# A nanobody on the helical face of a PRD domain

The surface covered by this nanobody is mostly helical and mixes exposed nonpolar side chains with charged and polar ones. It belongs to a PRD domain-containing protein from Bacillaceae.

Target sequence: MKYENLLNQYKSLWQNRQLITDENTPEQVLKMTIQRELLDENAHPRVRKSLYEKFYQAIKRINESTLVAEDKEELISIHIFLMEQLRK

Starting nanobody: QVQLVESGGSLVQPGGSLRLSCAASGRTSSLAIMGWFRQAPGKEREFVAAIDLYDGSTNYADSAKGRFTLSRDNTKNTVYLQMNSLKPDDTAVYYCAASELFSPYSDPEKYDYWGQGTQVTVSS

Modelled complex:
């Protein structure tokens, strides 16, 4: 329930992105979609933006959105967790 | 690198219980998912259960649902698989696995690290 709402809020901010939905829970769909976005995997390899640029753009978009503070906090928390995993 | 060491495999009677442990060491802060797979002789490696290391949520194969419980310790470096109501069909080598990325839990090709396995035998 909580992740279904968060996924809907995320999708409202990233409307032109396909979700990874097959056989996945809303929790997995949200996290895997954020992971793919941070890695810029939808872009052609030659024009991919850096992880740090994608992270900055994502946090800025969330912070500037009309989402309630609780949803912003949770989305930012997930992005920080993934950033720590991905920046190795 | 991450190293995974399973323990707790044993011979038990049908209906019995057993608790498996998987201790992770090394760069464990890089892990997103930990889980368990099993392989019976002559069969393919089969998903059992996995836990999301961000929020602690768990997922189970249908064969494990209601009988097996996956949990972790407070440090998030060790996961436990509590197996109840064991059946002869649960006889297998149980493998701990971990992934640095979020991915579908049931796909063994998405796991980066594997333990050596621990034998569980359920027989009368």
């Amino acid at each position: 329930m909580k992740y279904e709402n968060l996924l809907n809020q995320y999708k409202s901010l990233w409307q032109n992105r396909q979700l990874i939905t097959d056989e996945n829970t809303p929790e997995q769909v949200l996290k895997m979609t954020i992971q793919r976005e941070l890695l810029d995997e939808n872009a052609h390899p030659r024009v991919r933006k850096s992880l740090y640029e994608k992270f900055y753009q994502a946090i800025k978009r969330i912070n500037e959105s009309t989402l309630v503070a609780e949803d912003k906090e949770e989305l930012i928390s997930i992005h920080i967790f993934l950033m720590e995993q991905l920046r190795k | 690198q991450v190293q995974l060491v399973e323990s707790g495999g044993s011979l038990v009677q049908p209906g019995g219980s057993l608790r498996l442990s998987c201790a992770a060491s090394g760069r464990t802060s890089s892990l997103a998912i930990m889980g368990w797979f099993r392989q019976a002789p002559g069969k393919e490696r089969e998903f059992v259960a996995a836990i999301d290391l961000y929020d602690g949520s768990t997922n189970y194969a249908d064969s494990a649902k209601g009988r097996f419980t996956l949990s972790r310790d407070n440090t998030k470096n060790t996961v436990y698989l509590q197996m109840n109501s064991l059946k002869p069909d649960d006889t297998a080598v149980y493998y701990c696995a971990a992934s640095e990325l979020f991915s579908p839990y049931s796909d063994p090709e998405k796991y980066d690290y594997w333990g050596q396995g621990t034998q569980v035998t359920v027989s009368s």

Residues are numbered sequentially along each chain, without an antibody numbering scheme. All structures and binding effects were predicted by computer, and none was measured.

On the target, Ile78, Phe81 and Leu82 offered a hydrophobic patch beside Lys31. Tyr3 and Glu74 lay toward the nanobody's CDR2, Gln28, Met32 and Gln35 toward CDR3, and Gln85 toward CDR1. Each mutant was made from the current lead, initially the starting nanobody, and compared with it.

## The aromatic contacts of CDR2 and CDR3

The first change was F102Q. The nanobody's Phe102 rested against target Lys31, Phe81 and Leu82, and its backbone hydrogen-bonded to Gln35. The mutant ranked lower. It had no reliable pose, but a polar amide is probably a poor substitute for a ring on this hydrophobic patch.

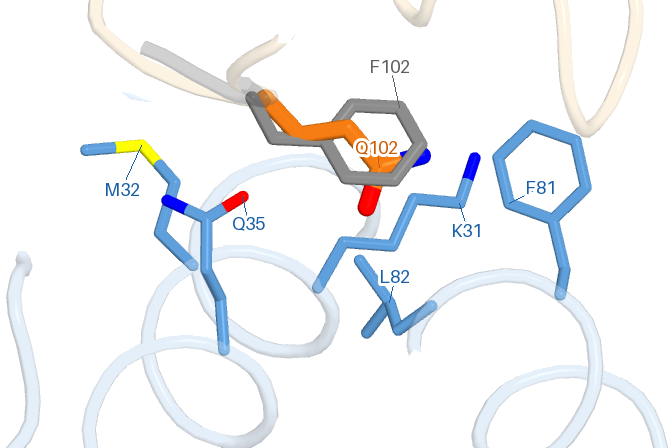
F102Q laid onto the earlier pose near target Lys31, Phe81 and Leu82, with the old side chain gray, the new one orange and target residues blue. Here and below, any dashes link polar atoms that lie close in one sampled model; a bond that most other predictions lack is treated as absent in the text.

Y54K/Y105T replaced two tyrosines. Tyr54 contacted target Lys31, Ser77, Ile78 and Phe81 and hydrogen-bonded to Glu74 and Ser77, while Tyr105 leaned on target Gln28. This pair underperformed in silico, and its placement was uncertain. Lysine may have been costly because it lacks a flat ring and brings positive charge near the target's Lys31.

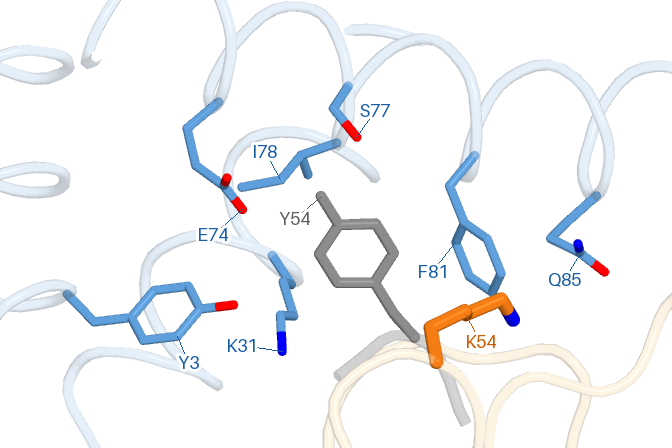
Y54K superimposed on the earlier pose, with target Lys31, Glu74, Ser77, Ile78 and Phe81.

Y54K/S103V combined the same tyrosine replacement with a change at Ser103, which only grazed target Gln28 and Met32. The model judged it less likely to bind and could not settle its position. The shared Y54K was the natural suspect, although it was never tested alone.

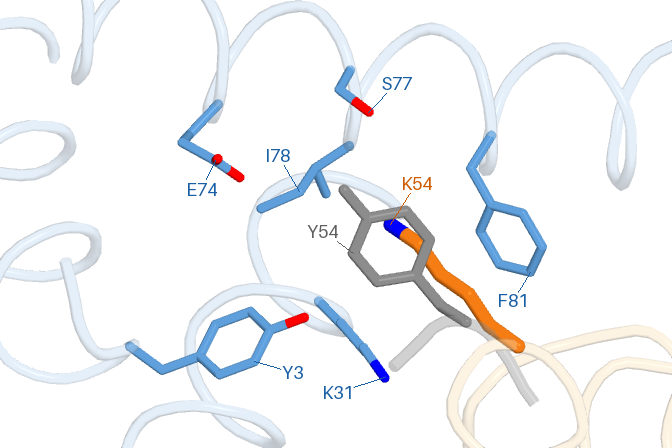
Y54K near target Lys31, Glu74, Ile78 and Phe81.

F102L/Y105V put aliphatic side chains in place of the rings on the target's hydrophobic patch and on its Gln28. The changes were predicted to destabilize the complex. No dependable pose emerged, but the result suggested that hydrophobicity alone could not replace the size or shape of at least one ring.

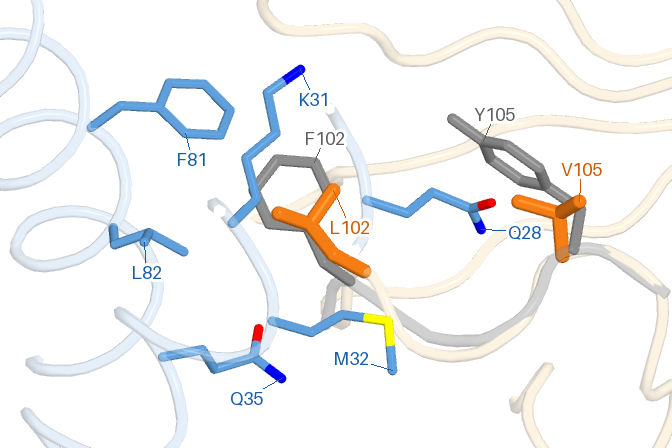
F102L/Y105V laid onto the earlier pose, with target Gln28, Lys31, Phe81 and Leu82.

## CDR1 and the polar contacts of CDR2

S30R/S103I altered two marginal serines, Ser30 beside target Gln85 and Ser103 beside target Gln28 and Met32. It ranked higher and became the current lead. Arg30 hydrogen-bonded to the backbone of target Gln85 and Arg87, although the nanobody's Ser29 lost its backbone bond to Gln85. Ile103 remained peripheral. Arginine's reach toward the carbonyls at the helix end plausibly helped, but neither change was isolated.

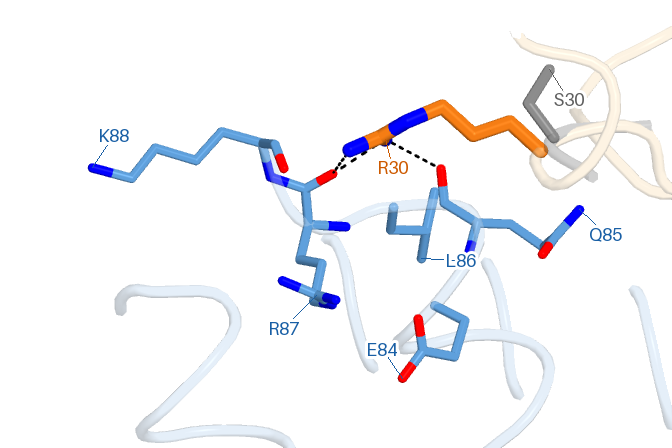
S30R beside target Gln85, Arg87 and Lys88.

R30E/D55Y changed that arginine together with Asp55, which hydrogen-bonded to target Tyr3 and formed a salt bridge with Lys31. The mutant was far less likely to bind, by the model, and no trustworthy arrangement was found. Glutamate cannot donate hydrogen bonds to carbonyls and tyrosine cannot form a salt bridge, so either change could have hurt.

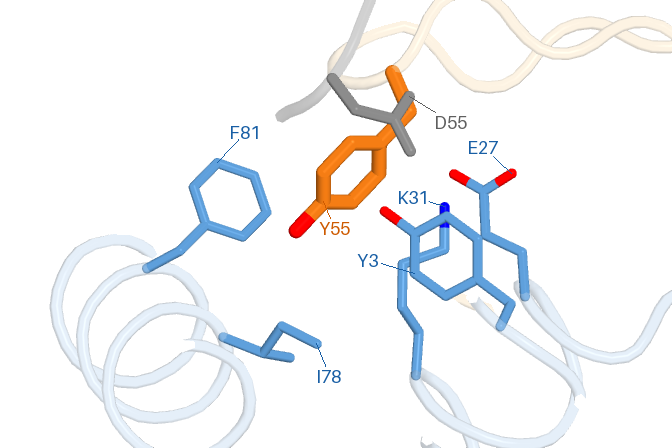
D55Y with target Tyr3, Glu27 and Lys31.

## CDR3 and the surface around target Gln35

F102L/I103N replaced the ring on target Phe81 and Leu82 and the isoleucine skimming Gln28 and Met32. It ranked far lower, with its binding mode unresolved. Since Ile103 touched so little, losing the ring seemed the likelier cause.

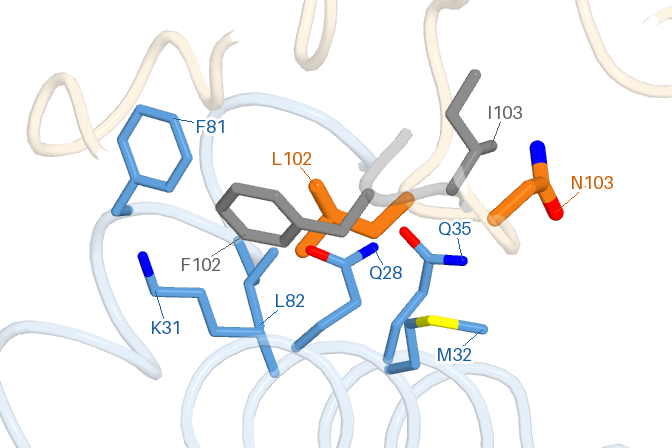
F102L/I103N near target Gln28, Met32, Phe81 and Leu82.

L101W enlarged a single residue, the leucine lying against target Gln35. It was predicted to destabilize the complex greatly. The model gave no firm pose to inspect, but the rigid indole may not have fitted a space suited to leucine.

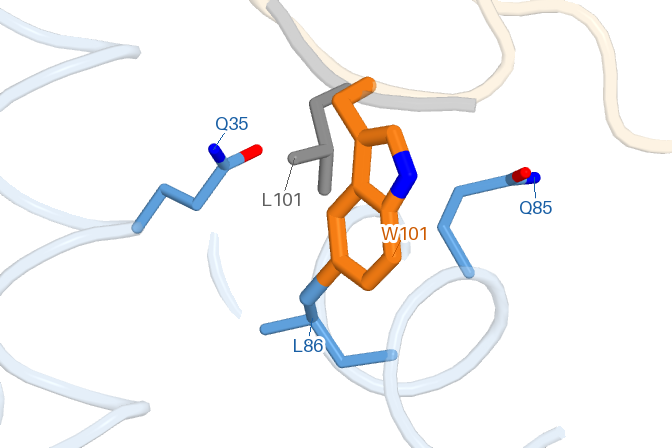
L101W with target Gln35, Gln85 and Leu86.

D55Q/L101Q placed glutamine both at the aspartate serving target Tyr3 and Lys31 and at the leucine beside Gln35. This mutant underperformed badly in silico and could not be docked with confidence. It gave up a negative charge and a nonpolar side chain at once, and both losses may have mattered.

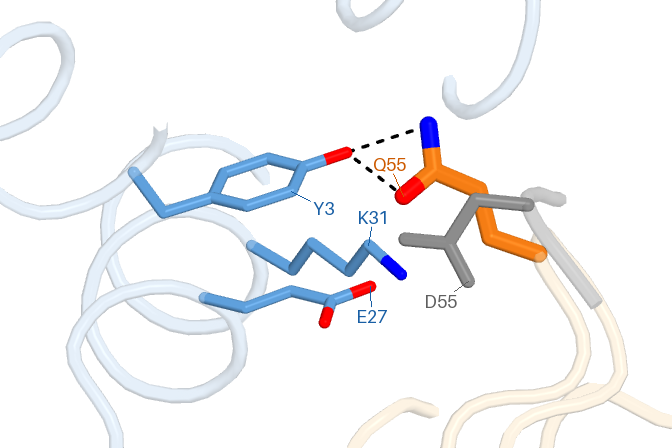
D55Q near target Tyr3, Glu27 and Lys31.

F102Q was then made in the current lead, where Phe102 still covered target Lys31, Phe81 and Leu82. The mutant ranked lower and lacked a convincing pose. Arg30 and Ile103 evidently did not make the ring dispensable.

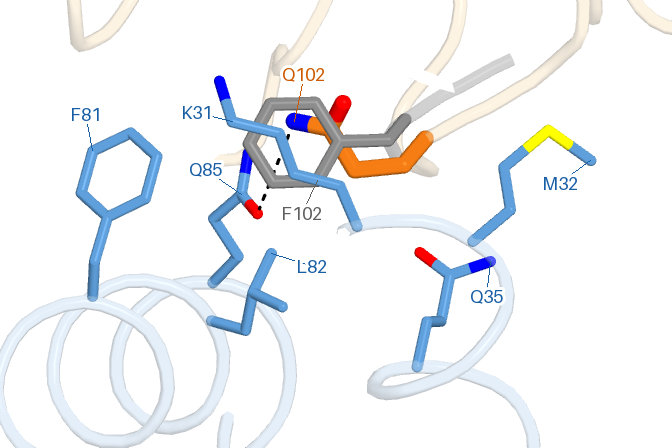
F102Q among target Lys31, Gln35, Phe81 and Leu82.

L101N/F102Q turned the neighbors touching target Gln35 and the hydrophobic patch into amides. Predicted binding became much less likely, and the orientation was uncertain. The drop was larger than with F102Q alone, consistent with a separate contribution from Leu101.

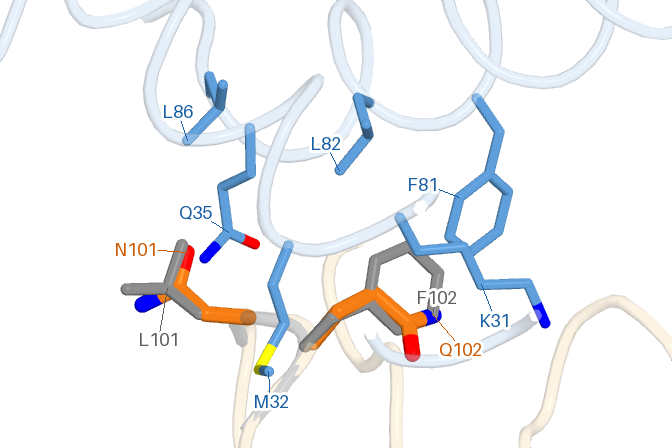
L101N/F102Q superimposed on the earlier pose, with target Gln35, Phe81, Leu82 and Leu86.

F102Q/I103F moved the phenylalanine one position along, from the target's hydrophobic patch to the site brushing Gln28 and Met32. It ranked far lower, without a well-defined complex. A ring next door apparently could not stand in for Phe102.

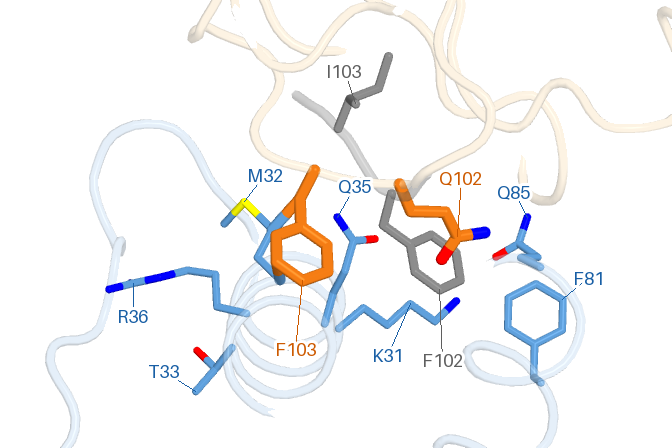
F102Q/I103F near target Lys31, Met32, Gln35 and Phe81.

## The flanks of CDR2

L53S/S57H changed Leu53, which lightly touched target Phe81, and Ser57, which had no consistent target contact. The mutant outperformed the current lead in silico and replaced it. His57 lay against target Tyr3 and Glu27, Ser53 settled against Phe81, and the nanobody's Asp55 gained a salt bridge to target Lys2. Its Asp52 and Asp55 also came close to target Glu27 and Glu74, respectively. The added contacts may have outweighed these like-charge approaches, though the credit could not be divided between the changes.

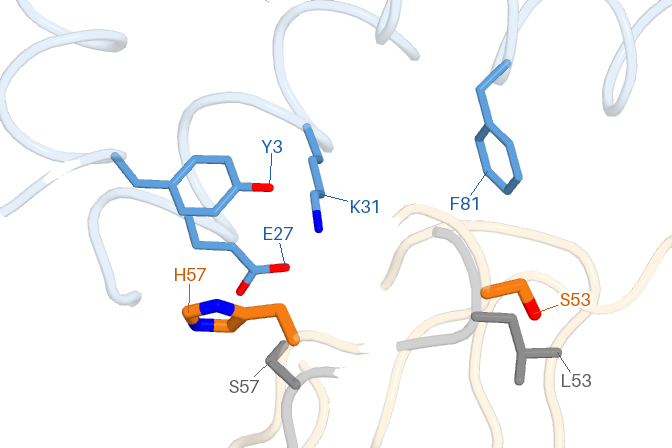
L53S/S57H with target Tyr3, Glu27, Lys31 and Phe81.

N59G/L101V shortened Asn59, by then hydrogen-bonded to target Glu27, and the leucine on target Gln35. It ranked lower. Val101 still reached Gln35 and His57 gained contact with target Thr25, but Gly59 made no lasting contact. The nanobody's Asp55 also lost target Lys2, and Ser53 lost Phe81. Weaker anchoring of CDR2 was a plausible explanation.

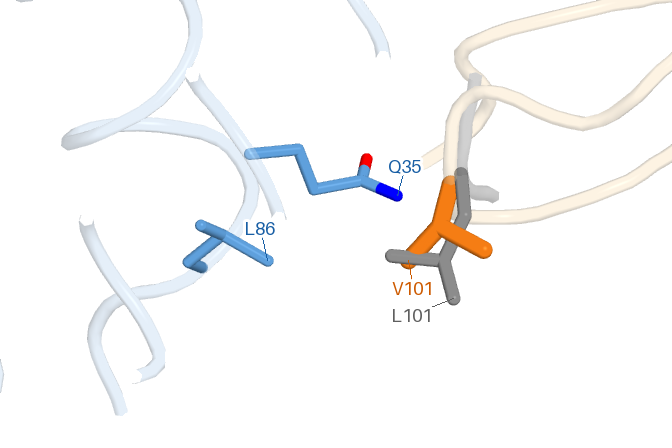
L101V beside target Gln35 and Leu86.

## Contacts around target Phe81, Gln85 and Lys31

S29D/F102L changed a serine at the fringe of target Gln85 and the ring on the hydrophobic patch. The pair was predicted to destabilize the complex substantially. Asp29 formed a salt bridge and a backbone hydrogen bond with target Lys88, while Arg30 exchanged its bonds to Gln85 for packing against Lys88. Leu102 kept target Lys31, Leu82 and Gln35 but no longer reached Phe81. That missing aromatic contact may explain why every mutant carrying F102L ranked lower.

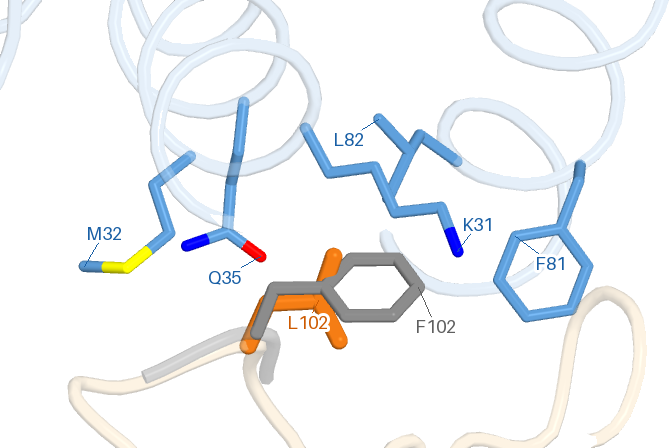
F102L with target Lys31, Gln35, Phe81 and Leu82.

A32H/S53M enlarged the nanobody's Ala32, which just reached target Gln85, and Ser53, which sat against target Phe81. The model found it much less likely to bind and gave no secure placement. Crowding near Phe81 was possible, but there were no contacts to confirm it.

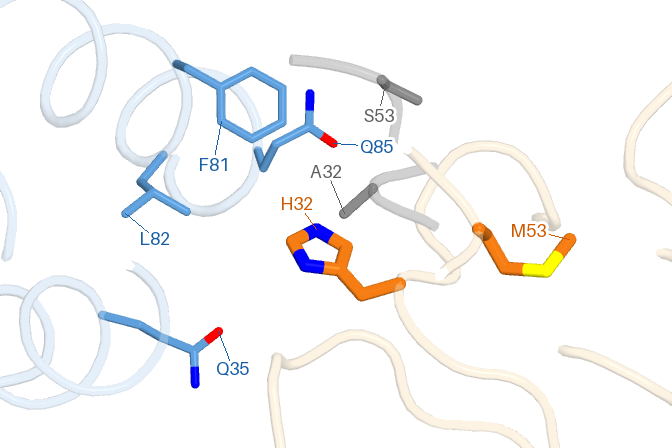
A32H/S53M near target Phe81, Leu82 and Gln85.

A32L/Y105N changed the same alanine along with the tyrosine resting on target Gln28. This mutant ranked higher and became the current lead. Leu32 fitted against target Phe81 and Gln85, and Asn105 made a backbone hydrogen bond to Gln28. The nanobody's Ser29 gained a backbone bond to target Lys88, while Arg30 lost its bonds to Gln85 and Ser53 its packing with Phe81. Nonpolar cover from Leu32 may have driven the gain. The tyrosine was dispensable here, which pointed further suspicion at Y54K and F102L in the early pairs.

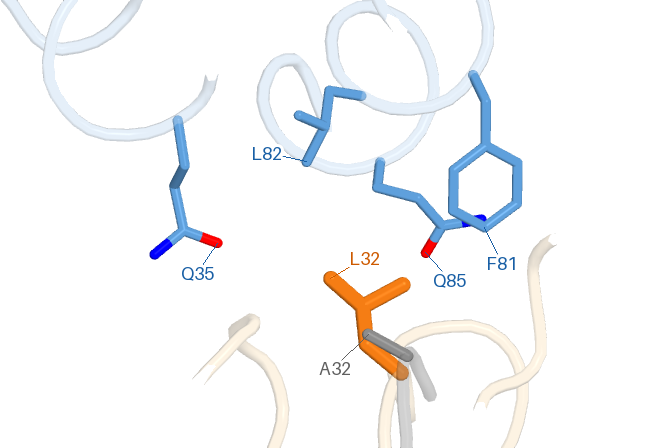
A32L beside target Phe81, Leu82 and Gln85.

D55E/L101I made two conservative changes, at the aspartate bound to target Tyr3 and Lys31 and the leucine on Gln35. It underperformed by a wide margin in silico. Glu55 kept Tyr3 and paired with target Lys2, but lost Lys31 and lay near Glu74. Ile101 only skimmed target Gln35 and Leu86. The nanobody's Tyr54 gained packing with target Lys31 but lost its bond to Ser77, and Leu32 lost Gln85. Side-chain length and branching seemed to matter even when charge and hydrophobicity were preserved.

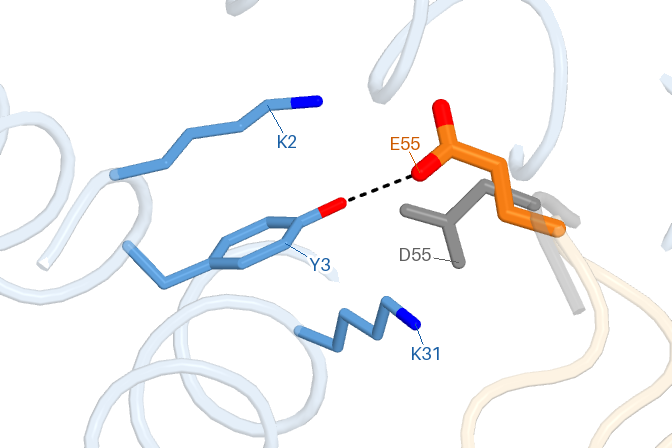
D55E with target Lys2, Tyr3 and Lys31.

L32V trimmed the leucine lying against target Phe81 and Gln85. It was predicted to stabilize the complex and was carried forward. Val32 touched the same residues, so the contacts did not explain the gain. A compact, less flexible side chain may simply have fitted more easily.

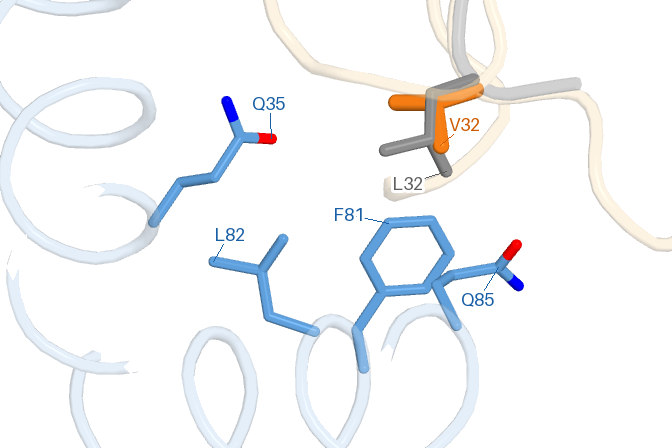
L32V near target Phe81, Leu82 and Gln85.

## The whole interface

The L32V mutant was the best design overall, ranking far above the start and with a confidently predicted interface. Relative to the starting nanobody it carried S30R/A32V/L53S/S57H/S103I/Y105N.

Final nanobody: QVQLVESGGSLVQPGGSLRLSCAASGRTSRLVIMGWFRQAPGKEREFVAAIDSYDGHTNYADSAKGRFTLSRDNTKNTVYLQMNSLKPDDTAVYYCAASELFIPNSDPEKYDYWGQGTQVTVSS

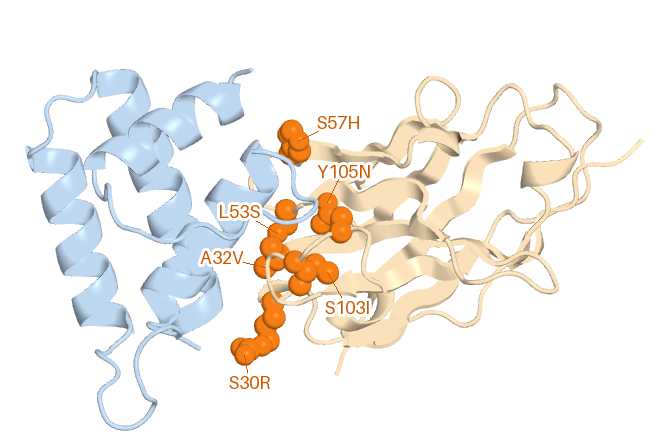
The final complex, with the target pale blue, the nanobody pale orange and side chains that differ from the start as orange spheres.

The predictions favored a binder that covers the target's hydrophobic patch with well-fitted side chains. This meant phenylalanine at binder position 102 against target Lys31, Phe81 and Leu82, leucine at 101 against Gln35, and a compact valine at 32 against Phe81 and Gln85. Tyr54 appeared to suit the boundary, offering a ring to target Ile78 and Phe81 and hydrogen bonds to Glu74 and Ser77.

Around this core, the model favored keeping the binder's Asp55 for target Lys2, Tyr3 and Lys31, with Asp52 also pairing with Lys31 and Asn59 bonding to Glu27. The periphery offered room for additions, such as His57 beside target Tyr3 and Glu27 and Arg30 at Lys88, and it tolerated Asn105 at Gln28. Each of these three arrived with a second change, so its individual value remained uncertain.

The clearest things to avoid, by the model, were glutamine at binder position 102 and tryptophan at 101. Paired changes also argued against leucine at 102, lysine at 54, and even conservative replacements of Asp55 and Leu101.